Substitutions in a nanobody against RimI

The target is the bacterial ribosomal protein S18 acetylase RimI.

Target sequence: MEIRLLRPDDANMYWDLRLEALSNNPEAFATSYEEAMSKEDPVREVSKRLADPDSFTFGAIWDDEIVGMMTLVTQETNKLKHAAHLIGVYVSPVVRNKGVGSQLLEKTIEKAKEEGYIEKINLSVVTSNESAIRLYEKAGFYTWGVEEKALKMHGDYYDEKHMTLDISDE

Starting nanobody, numbered sequentially along the chain: QVQLQESGGGLVQAGGSLRLSCAGSGRLSNFFILAWFRQAPGKEREFVSSILVRNDTTVYRDSVKGRFTIARDNAANAVYLQMNSLKPEDTAVYYCAAMSKGSSEFYWGQGTQVTVSS

Nothing here is measured; all structures and all effects on binding are model predictions.

Design 1. In the model, T57→H with G102→V renders the binder far less sticky toward the target. The binder's T57, in CDR2, rests on target S23 and hydrogen-bonds to N24, while G102, in CDR3, hydrogen-bonds through its backbone to target D16. With both enlarged, no reliable pose emerges, and either could be responsible.

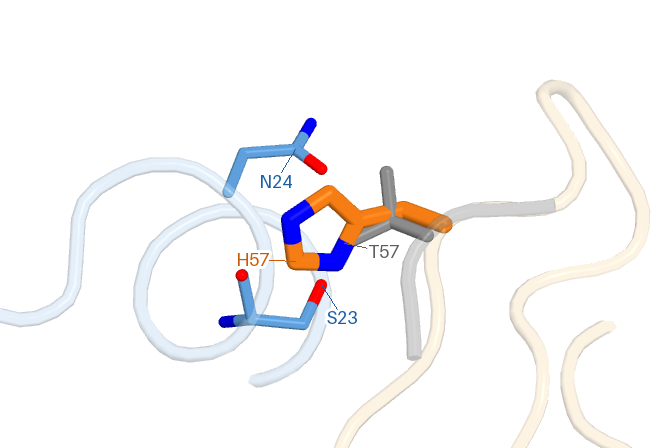
T57→H near target S23 and N24, with the old side chain gray, the new one orange and target residues blue. Each close-up shows one of several predicted models, with close polar atoms joined by dashes; the text follows the consensus of the predictions, so the two can differ.

Design 2. With R54→A and K101→L, the binder is predicted to bind more loosely. R54, in CDR2, forms a salt bridge with target E20 and touches V94, whereas alanine holds no lasting contact. In CDR3, L101 lies against target D16 and E65 but cannot keep lysine's salt bridge to E65. Removing positive charge probably suits this acidic surface poorly.

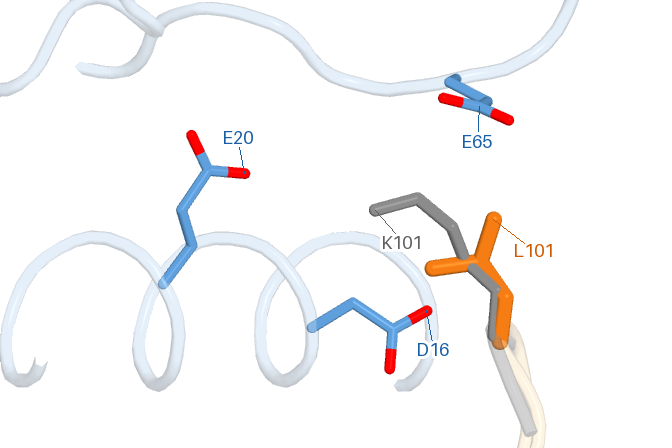
K101→L with target D16, E20 and E65.

Design 3. The computed effect of S104→L with F106→L on binding is strongly detrimental. These CDR3 residues originally lie against target V43 and M37, respectively, and the variant has no dependable pose. Leucine may crowd the first site or cover methionine less well than a ring at the second.

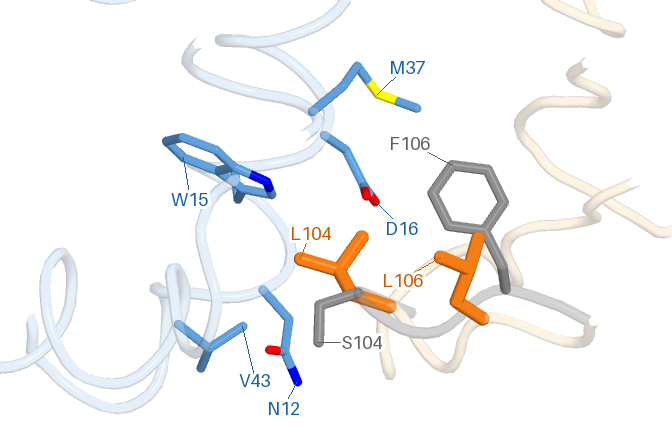
S104→L and F106→L with target N12, W15, D16, M37 and V43.

Design 4. The G102→S variant is one to drop, as it is predicted to bind far worse. Glycine's backbone bond to target D16 gives way to an uncertain pose. Since serine is small, the loop may depend on a backbone shape that glycine adopts most easily.

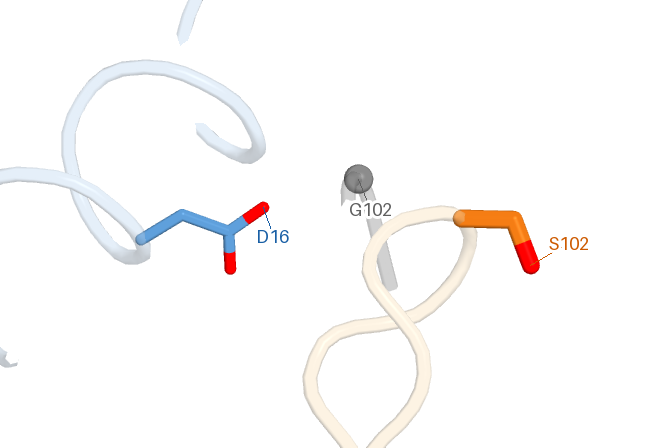
G102→S with target D16.

Design 5. For the F32→I variant, predicted binding deteriorates sharply. F32, in CDR1, lies against D16 on a target helix, and with isoleucine the model cannot place the binder convincingly. A flat ring may fit here better than a branched chain.

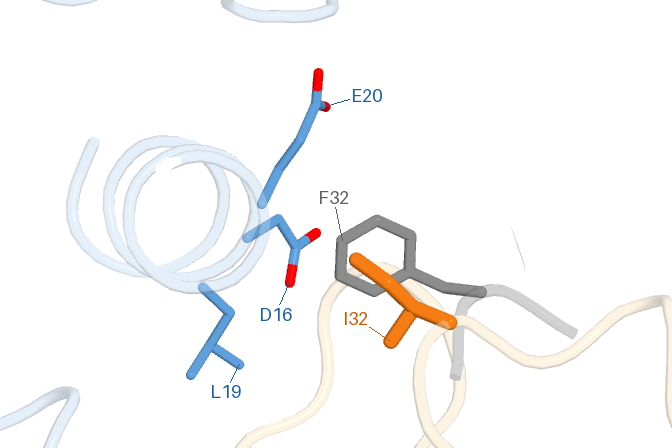
F32→I with target D16, L19 and E20.

Design 6. G102→H renders the binder less sticky in the model. Histidine keeps the backbone bond to target D16 and adds contact with M13, yet still trails glycine. It does less harm than serine, so size alone cannot explain this position's preference.

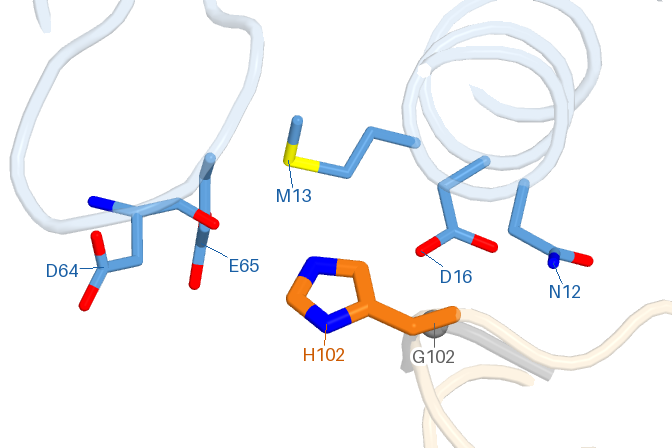
G102→H with target N12, M13, D16, D64 and E65.

Design 7. With S103→K, the binder is expected to bind about as before, and the substitution is not kept. Both serine and lysine at this CDR3 position only graze target N12 and D16. The added charge finds no steady partner.

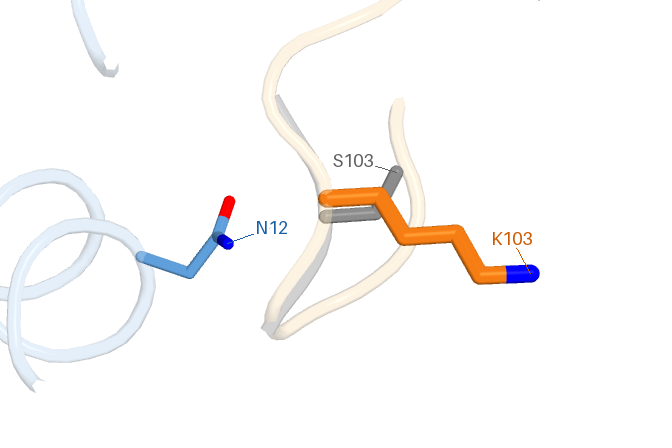
S103→K with target N12.

Design 8. The predicted effect of G102→T is strongly detrimental. The binder has no trustworthy pose in which to assess the backbone bond to target D16. Threonine restricts the backbone far more than glycine does, consistent with a need for conformational freedom here.

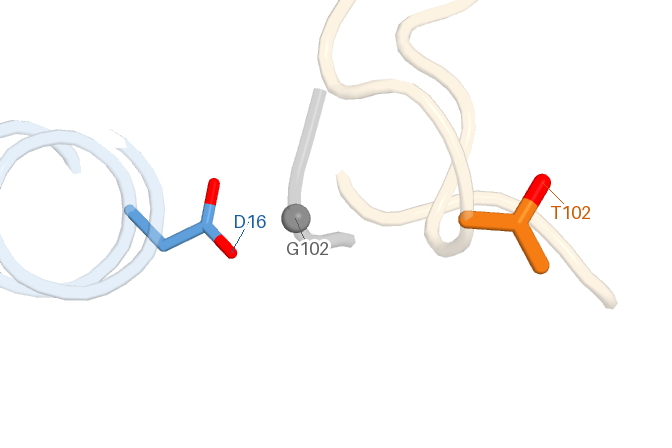
G102→T laid onto the earlier design's pose, with target D16.

Design 9. The V59→L variant is dropped, with far worse predicted binding. V59, in CDR2, sits against target S23 and Y33. Leucine is similarly hydrophobic but leaves the pose unresolved, suggesting little room for a longer side chain.

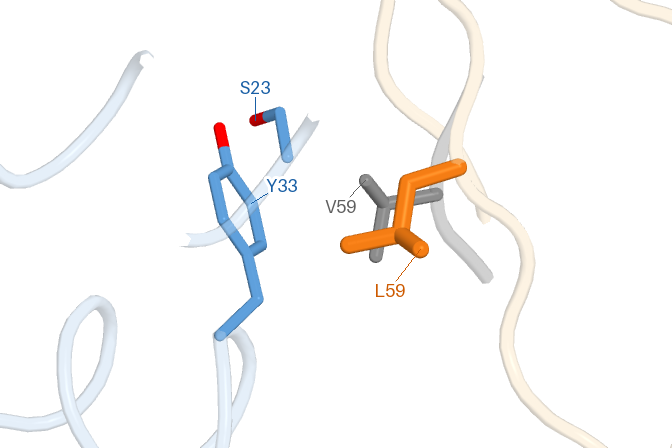
V59→L with target S23 and Y33.

Design 10. For K101→R with S103→Y, predicted binding deteriorates. Arginine preserves the salt bridge to target E65. Tyrosine reaches target W15, P42 and V43, which serine does not, and G102 gains a backbone bond to N12. However, the binder's F106 leaves target M37, so the new contacts may come at the cost of the loop's seating.

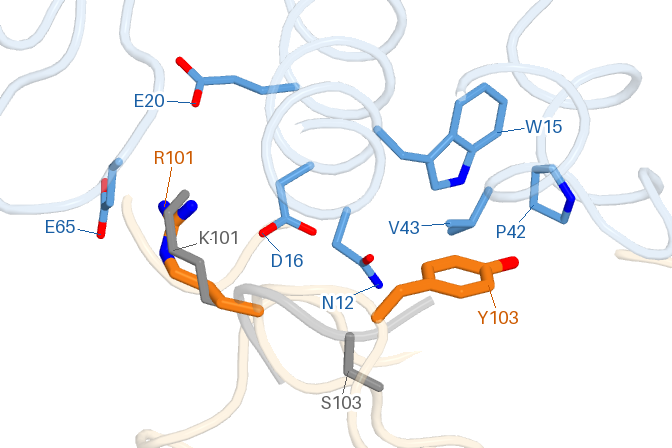
S103→Y and K101→R with target N12, W15, D16, E20, P42, V43 and E65.

Design 11. S50→N renders the modelled binder far less sticky. S50, in CDR2, both touches and hydrogen-bonds to target Y33. Asparagine can also form hydrogen bonds, but no credible pose results, perhaps because its amide is too large for the space.

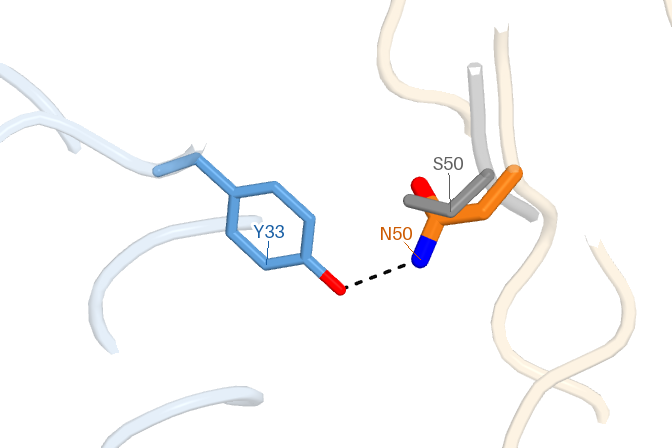
S50→N with target Y33.

Design 12. With F31→M and K101→R, the binder is predicted to bind more tightly, and this becomes the best design so far. Position 31, in CDR1, has no stable target contact before or after. R101 keeps lysine's pairing with target E65, while the binder's R54 loses E20 and V94. These contacts do not explain the gain, and neither substitution can be credited alone.

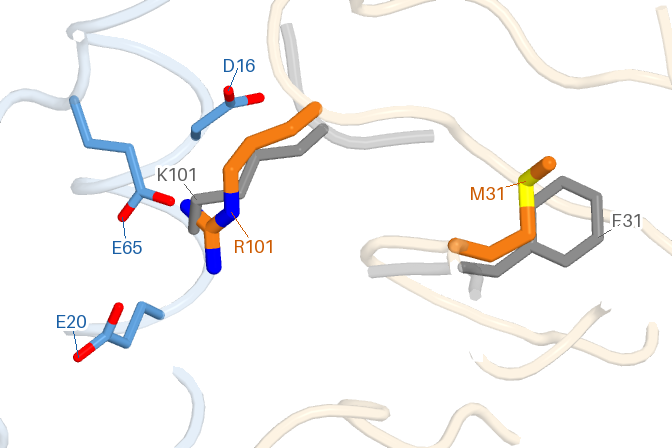
K101→R and F31→M with target D16, E20 and E65.

Design 13. Against this new baseline, the computed effect of F32→Y with S104→Q is strongly detrimental. Beforehand, F32 covers target D16 and L19, and S104 touches V43; afterward, the pose is uncertain. Both substitutions add polar bulk that these sites may not accommodate.

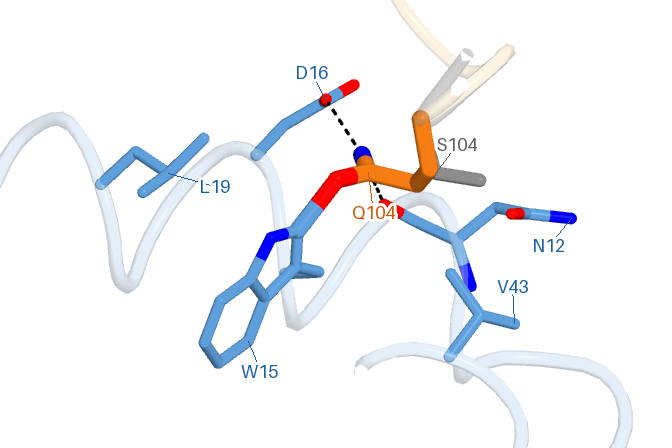
S104→Q with target N12, W15, D16, L19 and V43.

Design 14. The S103→A and S104→T variant is dropped, since it is predicted to bind far worse. Alanine loses serine's faint contact with target N12, and threonine still touches V43. The binder's R54 regains target V94, and its D62 is no longer close to the like-charged E34. Such mild changes do not account for so large a loss.

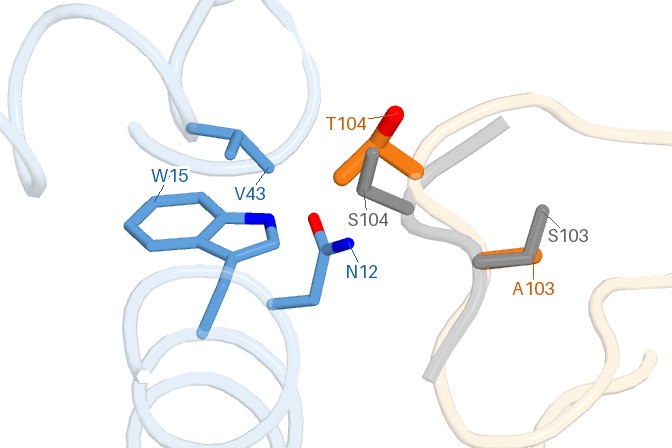
S104→T and S103→A with target N12, W15 and V43.

Design 15. For the M99→K variant, predicted binding improves, making it the best design so far. M99, in CDR3, lies against target L19. Lysine keeps that contact and adds a salt bridge to D16, probably benefiting from a hydrocarbon stem that ends in a positive charge. Elsewhere, R101 gains a salt bridge to target E20 and R54 touches V94, although F32 loses L19.

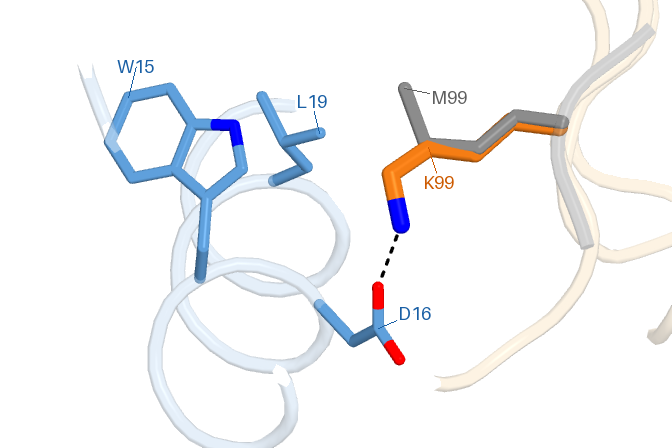
M99→K with target W15, D16 and L19.

Design 16. G102→T with S104→D renders the binder far less sticky in the model. Threonine loses glycine's backbone bonds to target N12 and D16, and aspartate presses against hydrophobic V43, which serine now only brushes. The binder's K99 and R101 gain hydrogen bonds to N12 but lose L19 and E20, respectively. G102→T is already damaging alone in design 8, so aspartate's share is unclear.

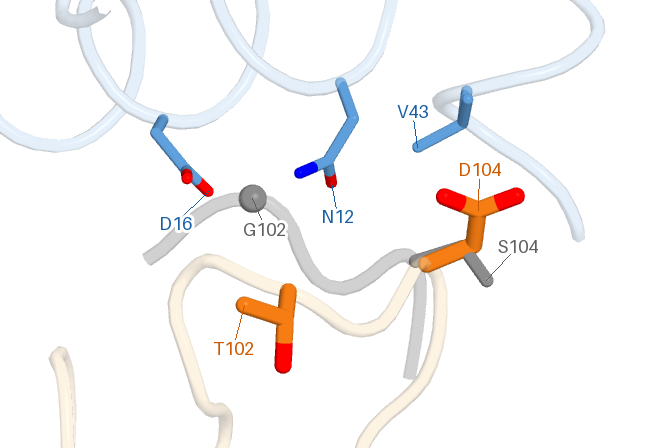
S104→D and G102→T with target N12, D16 and V43.

Design 17. With R101→N, the binder is predicted to bind more loosely. Arginine forms salt bridges with target E20 and E65, whereas the shorter, neutral asparagine only skims D16 and E65. The binder's R54 picks up E20, but this apparently does not compensate.

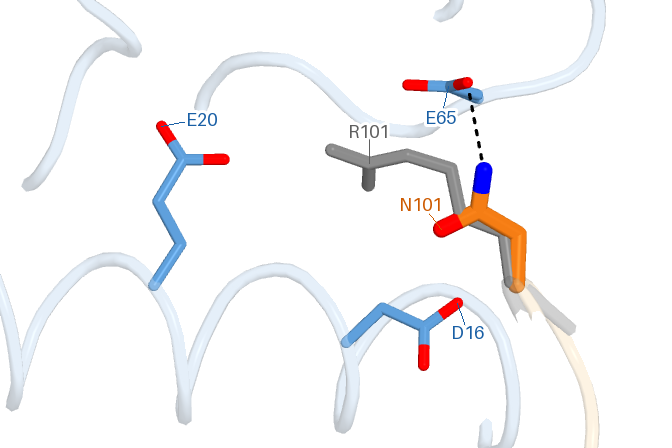
R101→N with target D16, E20 and E65.

The best design overall is design 15, carrying F31→M, M99→K and K101→R. It has a confidently modelled interface and is predicted to bind far better than the starting nanobody.

Final sequence: QVQLQESGGGLVQAGGSLRLSCAGSGRLSNMFILAWFRQAPGKEREFVSSILVRNDTTVYRDSVKGRFTIARDNAANAVYLQMNSLKPEDTAVYYCAAKSRGSSEFYWGQGTQVTVSS

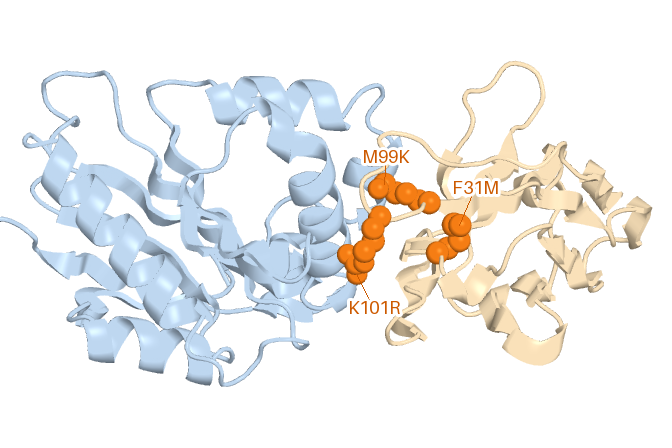
The final complex, with the target pale blue, the binder pale orange and side chains that differ from the start as orange spheres.

The predictions favor long, positively charged side chains facing the target's acidic D16, E20 and E65. In the final binder, K99 pairs with D16 while covering L19, R101 pairs with E20 and E65, and R54 also reaches E65. Charge appears to need a partner, since lysine at 103 adds nothing.

Elsewhere they favor the starting shapes: glycine at 102 for backbone bonds to target N12 and D16, phenylalanine at 32 against D16, and compact S50 and V59 against Y33. The binder's I33 covers target L19, N55 and T57 hydrogen-bond to N24, and aromatic F37, F47 and F106 gather around M37, while framework R61 pairs with E34. None of these last contacts is tested in isolation.

The changes to avoid, on these predictions, are replacing G102, enlarging S50 or V59, trading the F32 ring for a branched chain, and removing the charge at 101. Every design that alters S104 also fares far worse, though always alongside another substitution, so serine is the cautious choice there.